Redesigning a nanobody against a DUF411 domain protein, mutant by mutant

Our target was a DUF411 domain-containing protein from Gammaproteobacteria, and our binder was a nanobody, a single antibody domain that grips mainly through three loops, CDR1, CDR2 and CDR3. Residues are numbered straight along each chain as shown.

Target sequence: MLQQLRFSLPLILALLATSATADTLIRVSKSPTCGCCTEWVEHLRDKGFEVEARNRNDMHTVKAALGIAPRYASCHTATVGDYVIEGHVPAADVKRLLAEKPDALGLTVPGMPVGSPGMEMGDRVDNYSVLLLKRNGSSEVFSRHPQNDTHSH

Starting design: QVQLVESGGGPVEAGGSLRLSCAASGRTDDIFLMAWFRQAPGKEREFLSVLNWGSGATSIADSVKGRFTMSRDPAKITVYLQMNGLKPEDTAVYYCAARYPGRKYKIQDPDYYDDWGQGTQVTVSS

Folding the sequences together gives this model.
């Protein structure tokens, strides 16, 4: 008559928290020979990001497909959600981008400034800016580095 | 691992110049930094300079700044140490070293570097 139906308790708990992880996954394209790109990937991982890195032999094609003008280019190109992250962008600025969600293409640190994440070489630290890339092709300063410098010009 | 071979050492008179070379071979695609050290008799290894392989940017120890410069040739997978105004106290074995990515930043510490050359002797006579 009555079956032992009371083992059905946990059906609702089968929902694994698989949601949203893919939206925060950072996908990096880099050349095979870029040691500083690998250091940047490790910087992001150390700061709690999940990162997939892929070696590419056609980085200029990757940048063109993502709308990155040559003046904004760096050694590696990443995506997170719908944003582009170009070059040695600090993890804190990536976190700020994802929190603020501006209407923009993404962030860049053009070139390879010494002292940026993945470009550490002892005490030398170049001044550099993280730029917010606007969809109209312009940019603006998102943050300035190094931060907490009391001896700025 | 990368194999490193230094060359260009030898005897030189005080005030003279030498150019050291370090050729890299093997697994060169993961190199992050290349560095020059030296070791005088009875002393610890002394950091001289470091080069970021991806950008070519360099940093030089204060003790040799203005006399020594570091450079690279990417096509030959080689770094150089140009040494000018040599003094008897520059007499040492000069070593090339390589660092792979790993996030710790002790560029002046020999233990930071993963692979080393065998060294080349520089002897500066008075």
């Amino acid at each position: 008559m009555l079956q032992q139906l009371r083992f059905s308790l946990p059906l609702i708990l089968a929902l694994l928290a698989t949601s949203a992880t893919a939206d925060t996954l950072i996908r990096v394209s880099k050349s095979p020979t870029c040691g500083c790109c690998t250091e940047w990937v490790e910087h992001l991982r150390d700061k709690g990001f999940e990162v997939e890195a892929r070696n590419r032999n056609d980085m200029h094609t990757v940048k063109a497909a993502l709308g990155i003008a040559p003046r904004y280019a760096s050694c590696h190109t990443a995506t997170v959600g719908d944003y582009v992250i170009e070059g040695h962008v600090p993890a804190a600025d990536v976190k700020r981008l994802l929190a603020e969600k501006p209407d923009a293409l993404g962030l860049t640190v053009p070139g390879m400034p010494v002292g940026s994440p993945g470009m550490e070489m002892g005490d030398r630290v170049d001044n550099y800016s993280v730029l917010l890339l606007k969809r109209n092709g312009s940019s603006e300063v998102f943050s300035r580095h190094p931060q907490n410098d009391t001896h700025s010009h | 691992q990368v194999q490193l071979v230094e060359s260009g050492g030898g005897p030189v008179e005080a005030g003279g110049s030498l150019r050291l070379s370090c050729a890299a071979s093997g697994r060169t695609d993961d190199i992050f930094l290349m560095a020059w050290f030296r070791q005088a008799p009875g002393k610890e290894r002394e950091f001289l300079s470091v080069l970021n392989w991806g950008s070519g940017a360099t940093s030089i120890a204060d003790s040799v700044k203005g006399r020594f410069t570091m450079s690279r040739d990417p096509a030959k997978i080689t770094v150089y140490l140009q040494m000018n105004g040599l003094k008897p106290e520059d007499t040492a074995v000069y070593y090339c070293a390589a660092r792979y990515p790993g996030r710790k930043y002790k560029i002046q510490d020999p233990d930071y570097y993963d692979d080393w050359g065998q060294g080349t002797q520089v002897t500066v006579s008075s």

These structures and binding outcomes were all computed, and nothing has been measured in the laboratory.

In the starting model, the nanobody covered a helix running from the target's G35 to D46 and loops around T33–C34 and M112–R124. In CDR1, the binder's F32 lay against the target's C36, E39 and G118. In CDR2, N52, S55 and A57 lined up along the target's methionines, M112, M119 and M121. CDR3 faced a strongly acidic area: R103 formed salt bridges, pairings of opposite charges, with E39, D46 and E120, while Y105 hydrogen-bonded to E120. Nearby, P101 sat against the helix, G102 made a hydrogen bond to E39 through its own backbone, and I107 touched M121 and G122. That was our first baseline, and each mutant was compared with the best design so far.

The first mutant carried two swaps, F32→K in CDR1 and Y105→H in CDR3. It was predicted to bind much worse, so the baseline stood. F32 had rested on C36, E39 and G118, and Y105 had bonded to E120; the model could not place either replacement with confidence. One plausible reason is that lysine gave up the broad aromatic surface of F32, but the two swaps came together and neither can be blamed alone.

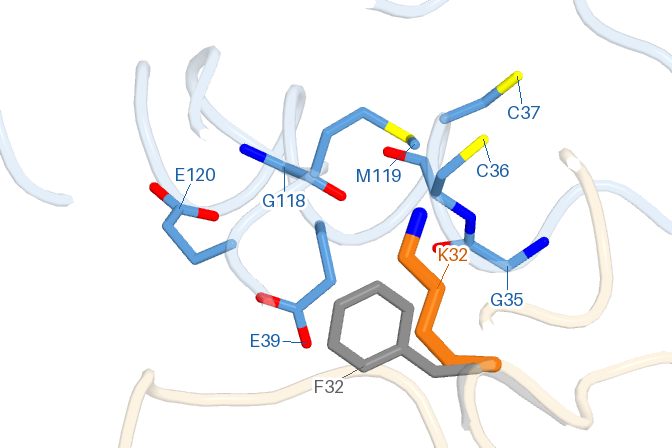
F32→K in orange over the old side chain in gray, laid onto the earlier pose, with target residues C36, E39 and G118 among those in blue. Throughout, dashed lines are the polar contacts of just the one model drawn; the description keeps to bonds found in a majority of the models.

Next came a single swap in CDR2, L51→G. This mutant ranked worse, and the baseline was kept. L51 had only grazed the target's M121, and so did G51, so the contacts say little about why. Glycine has no side chain, and the loss of leucine's oily bulk may have mattered.

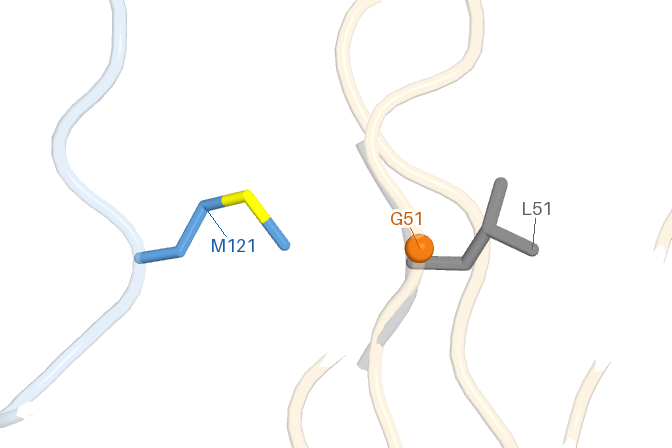
L51→G beside target residue M121.

We then returned to CDR1 with F32→M alone. The calculation strongly disfavored it, and F32 stayed. Methionine is oily too, yet the model found no reliable placement for it where phenylalanine had met C36, E39 and G118. Since this was the only swap, it suggests that greasiness is not enough here and that the flat aromatic ring may be what counts.

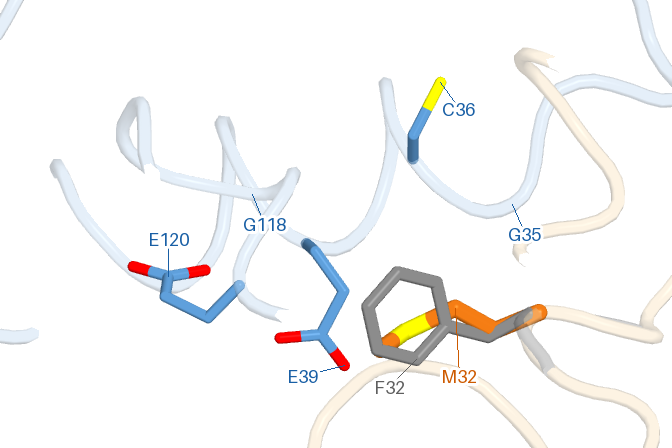
F32→M laid onto the earlier pose, near target residues C36, E39 and G118.

At position 51 in CDR2, the next swap was L51→F. It was expected to reduce affinity substantially, and the baseline did not change. The larger ring had no trustworthy position near M121. With glycine also ranking worse, leucine's intermediate size may be what suits this spot, though its slight contact with the target cannot prove it.

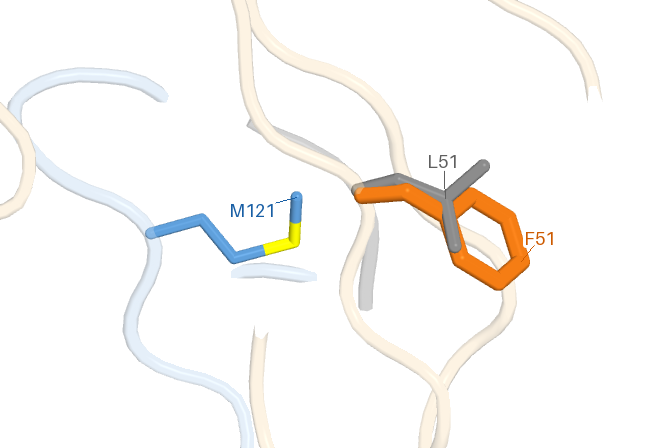
L51→F laid onto the earlier pose, near target residue M121.

The next mutant paired G54→D in CDR2 with K104→R in CDR3. It was predicted to bind better and became the new baseline. G54 had merely brushed M112, whereas D54's side chain hydrogen-bonded to the backbone of G35 and C36. R104, like K104 before it, had no lasting contact. The whole pose also shifted: F32 reached G35, S59 bonded to the backbone of M121, and P101 let go of E39. The new polar contacts at D54 probably helped, but the shift and the paired swap leave the credit open.

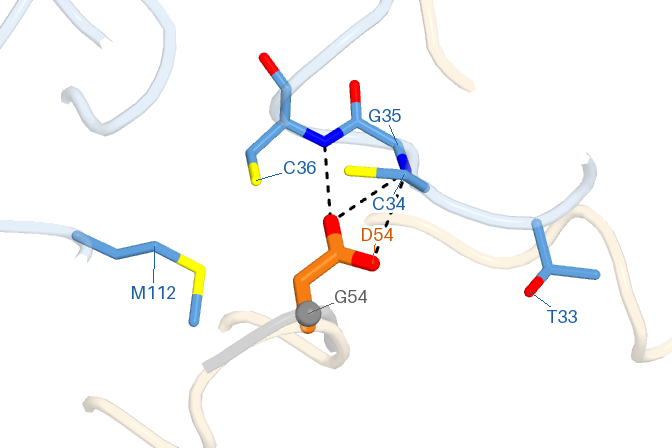
G54→D near target residues C34, G35, C36 and M112.

On that new baseline, three CDR3 swaps were made together: R103→K, Y105→K and Q108→K. The trio was favored by the calculation, and all three were carried forward. K103 kept the salt bridge to E42 that R103 held in the shifted pose. K105 exchanged a tyrosine's contact with E39 for a salt bridge to it, while still touching E120. K108 formed a salt bridge with D123, which Q108 had hardly reached. Added positive charge facing an acidic surface is a reasonable explanation for the group, though not for any one member.

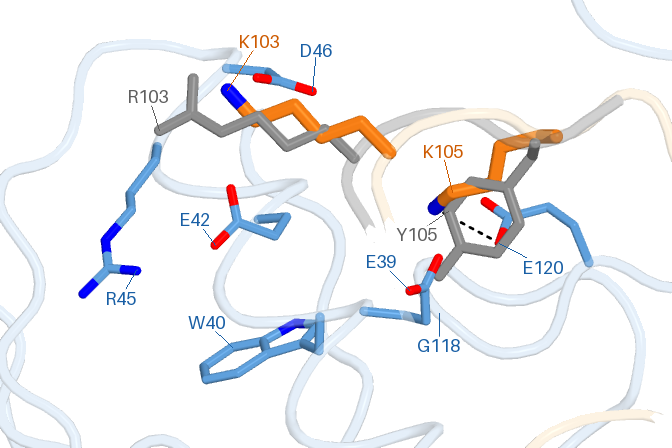
R103→K and Y105→K near target residues E39, E42, D46 and E120.

Another trio followed, one swap in each loop: D29→N, D54→L and K108→R. This mutant ranked far worse, so the baseline held. N29 gained a contact with T33, and R108 preserved the salt bridge to D123. L54, however, lost the hydrogen bonds to G35 and C36 and leaned on C34 and M112 instead. An oily side chain cannot replace those bonds, which may explain the drop, but the trio does not isolate it.

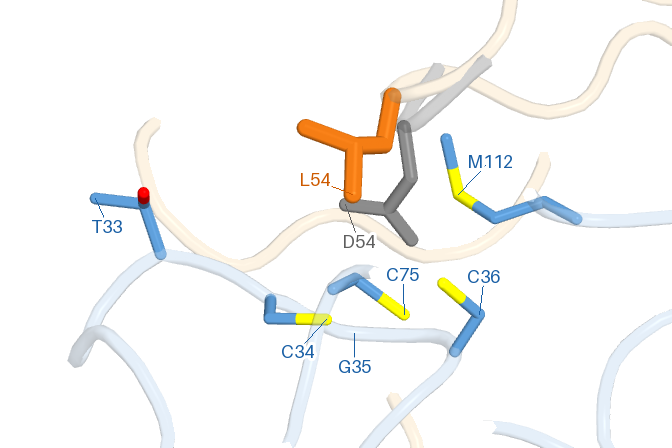
D54→L near target residues C34, G35, C36 and M112.

We next combined D29→R and F32→W in CDR1 with G102→D in CDR3. Much weaker binding was predicted, and none of the three was kept. R29 picked up T33, while W32 held G35 and E39 but lost C36. At 102, the backbone hydrogen bond to E39 disappeared, leaving only a glancing touch. Putting a negative aspartate beside a negative glutamate is a likely problem, though tryptophan's extra bulk could also have contributed.

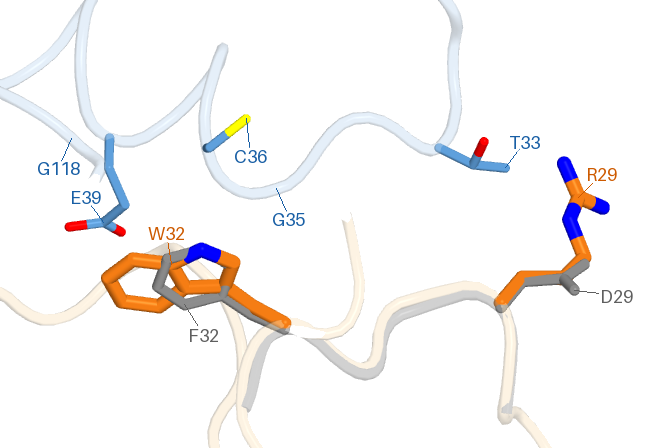
D29→R and F32→W near target residues T33, G35, C36 and E39.

The following mutant had one CDR3 swap, P101→V. It was expected to reduce affinity by a large margin, and P101 remained. On paper little had changed, because both side chains rested on G35 and T38. The contacts do not account for the result. Proline is more rigid than valine, so a change in the loop's shape is possible, but that is only a guess.

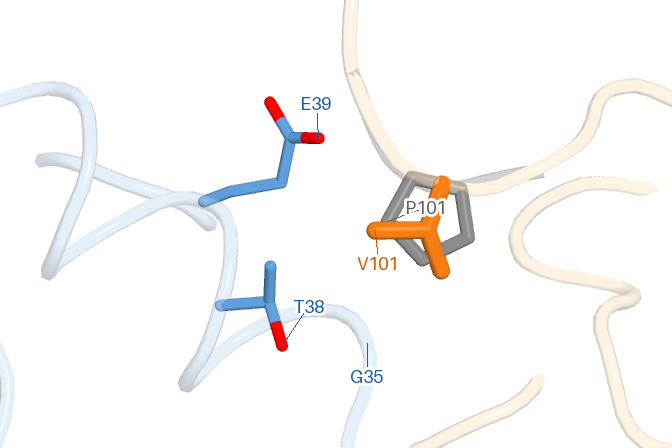
P101→V near target residues G35, T38 and E39.

Then came V50→L and D54→F in CDR2, with K103→R in CDR3. The combination was heavily disfavored, and the baseline stayed put. L50 still met M121, and R103 moved its salt bridge from E42 to D46. F54 touched T33, C34, C36, C75 and M112, yet gave up D54's hydrogen bonds to G35 and C36. F32 also traded G35 for G118, and P101 regained E39. More oily contact did not rescue the mutant, perhaps because those polar bonds were missing, but three swaps were in play.

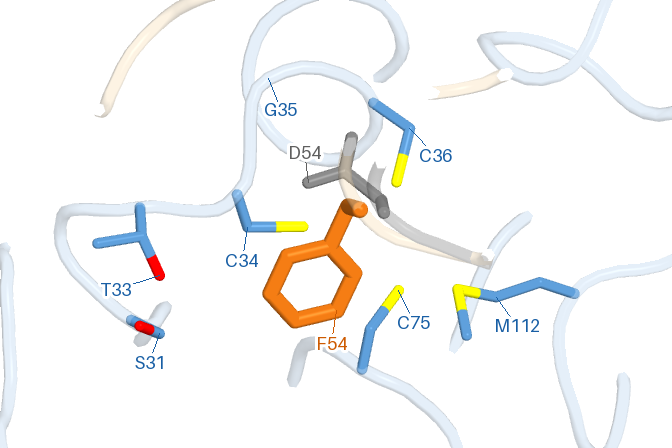
D54→F near target residues T33, C34, C36, C75 and M112.

CDR1 was tested again with F32→A. The mutant was predicted to bind far more weakly, and phenylalanine was retained. F32 had covered G35, C36 and E39; A32 held onto nothing. D29 did gain T33, but A57 lost M121. The simplest inference is that alanine was too small to fill the space left by the ring.

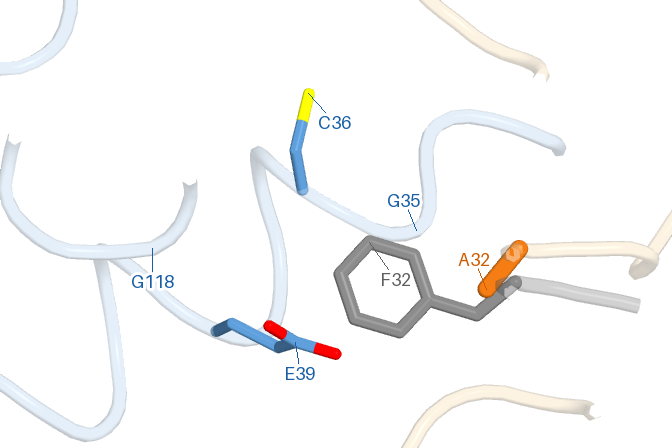
F32→A near target residues G35, C36, E39 and G118.

At the far end of CDR3 we made one swap, I107→T. It ranked better, and T107 joined the baseline. I107 had pressed against M121 and G122, while T107's side chain hydrogen-bonded to the backbone of G122. Elsewhere, R104 finally engaged the helix, with a backbone hydrogen bond to E39, contact with H43 and a salt bridge to D46. A small polar side chain apparently suited this spot, and the gains at R104 may have been just as important.

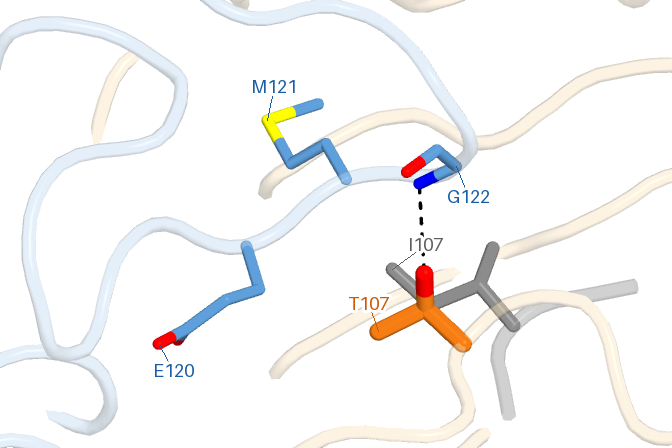
I107→T near target residues E120, M121 and G122.

The next swap, N52→S in CDR2, was also made alone. It was predicted to bind about equally well, so there was no reason to replace the baseline. N52 had touched M119 and M121, and the shorter S52 kept only M121. Contact with M119 therefore seems to have added little in this model.

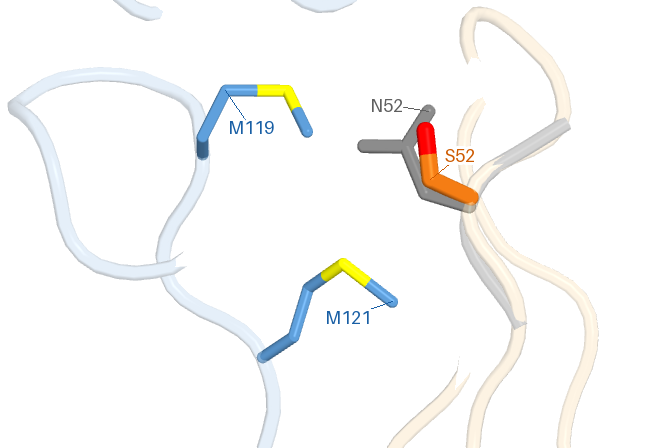
N52→S near target residues M119 and M121.

Two aromatic-related swaps came next, F32→L in CDR1 and D54→Y in CDR2. Together they ranked worse, and neither was adopted. L32 matched F32's contacts with G35, C36 and E39. Y54 spread over T33, C34, C36, C75 and M112 but lost the hydrogen bonds to the backbone of G35 and C36. R104 also lost E39, H43 and D46. Those lost polar and charged contacts fit the poorer ranking, though the two swaps cannot be separated.

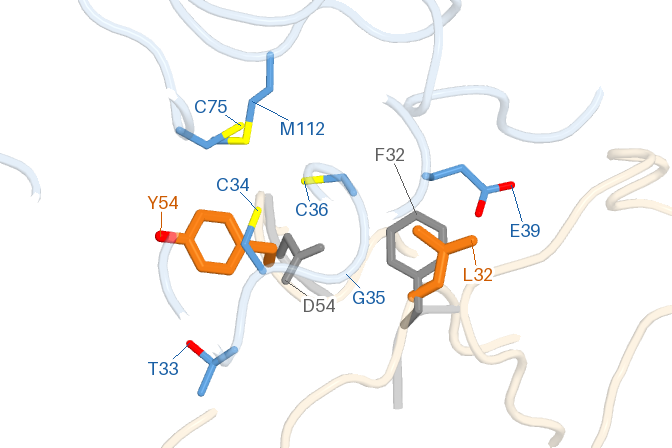
F32→L and D54→Y near target residues G35, C36, E39 and M112.

Another triple mutant joined V50→S in CDR2 to P101→K and K105→R in CDR3. The calculation disfavored it strongly, and the baseline survived. V50 had sat on M121, P101 on G35 and T38, and K105 on E120, but none of the replacements settled into a dependable position. Serine's loss of oily surface at 50 is one possible cause among three.

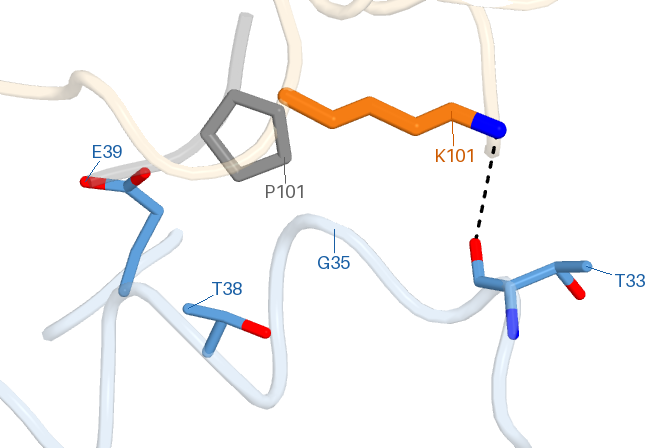
P101→K near target residues T33, G35, T38 and E39.

We then tried S59→V in CDR2 with K103→N and T107→Y in CDR3. Affinity was expected to fall sharply, so all three were dropped. V59 still touched M121 and R124 but could not keep S59's side-chain hydrogen bond to the backbone of M121. K103, which by now only skimmed E39, became an N103 with no stable contact. Y107 reached M121, G122 and the backbone of D123, while R104 lost its bond to E39 and its contact with H43. The missing polar contacts may outweigh what tyrosine gained, but no single swap can be singled out.

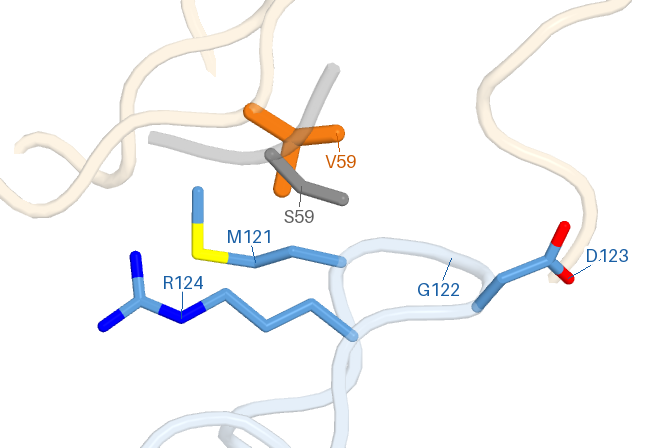
S59→V near target residues M121, G122, D123 and R124.

A single CDR3 swap followed, G102→P. This mutant was predicted to bind much worse, and G102 was kept. P102 touched E39 but no longer made the backbone hydrogen bond to it, and neighboring R104 lost its own backbone bond to E39. Proline's ring restricts the backbone, which plausibly disturbed both.

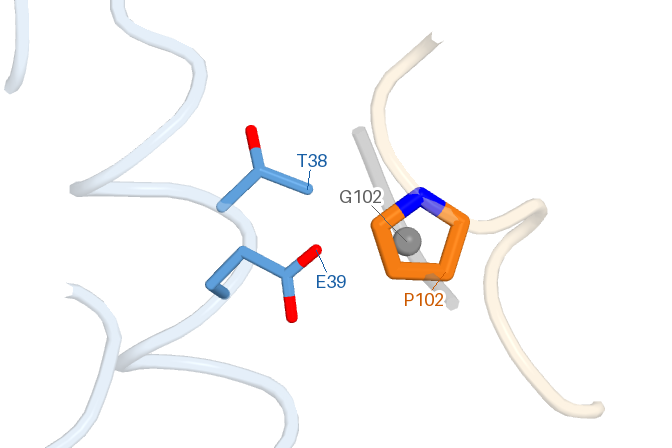
G102→P near target residues T38 and E39.

The next mutant was S55→F in CDR2. It ranked worse, and the baseline was unchanged. F55 kept M112 and added C36, but N52 lost M119, and D54 lost its hydrogen bond and contact with C36. The bulky ring probably crowded its neighbors.

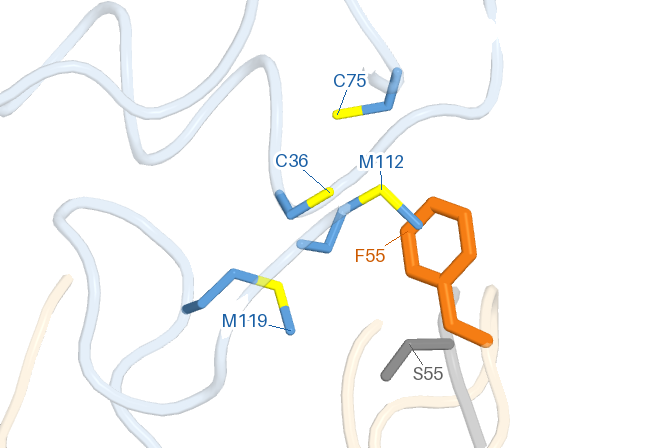
S55→F near target residues C36, C75, M112 and M119.

The best design overall was therefore the I107→T mutant, which also carried G54→D, K104→R, R103→K, Y105→K and Q108→K. It was predicted to bind far better than the starting design, with a confidently modelled interface.

Final design: QVQLVESGGGPVEAGGSLRLSCAASGRTDDIFLMAWFRQAPGKEREFLSVLNWDSGATSIADSVKGRFTMSRDPAKITVYLQMNGLKPEDTAVYYCAARYPGKRKKTKDPDYYDDWGQGTQVTVSS

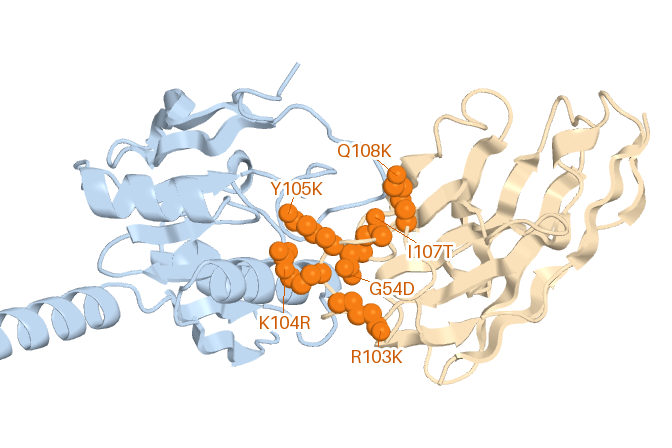
The whole final complex, with the target in pale blue, the binder in pale orange, and the side chains that differ from the start as orange spheres.

So what did this target want from a binder? The predictions favor an aromatic phenylalanine at 32, against G35, C36 and E39; methionine and alanine each failed there alone, while lysine, tryptophan and leucine failed only in company. Position 54 seems to want a small acidic side chain that can hydrogen-bond to the backbone of G35 and C36. Leucine, phenylalanine and tyrosine all lost those bonds, though always alongside other swaps.

Facing the acidic residues E39, D46, E120 and D123, the predictions favor positive side chains at 104, 105 and 108. Lysine at 103 came in with a favorable group, but its final contact was marginal. At 107, small, polar threonine beat isoleucine in a clean comparison. P101 and G102 are best left alone, since valine at 101 and proline at 102 were each heavily penalized.

In CDR2, the predictions favor leucine at 51 and a small residue at 55, while 52 tolerates either asparagine or serine. V50 and S59 look worth keeping, on less certain evidence. The broad caution is against trading a polar contact for a larger oily one: the modelled side chains often touched more of the target, and the mutants still ranked worse.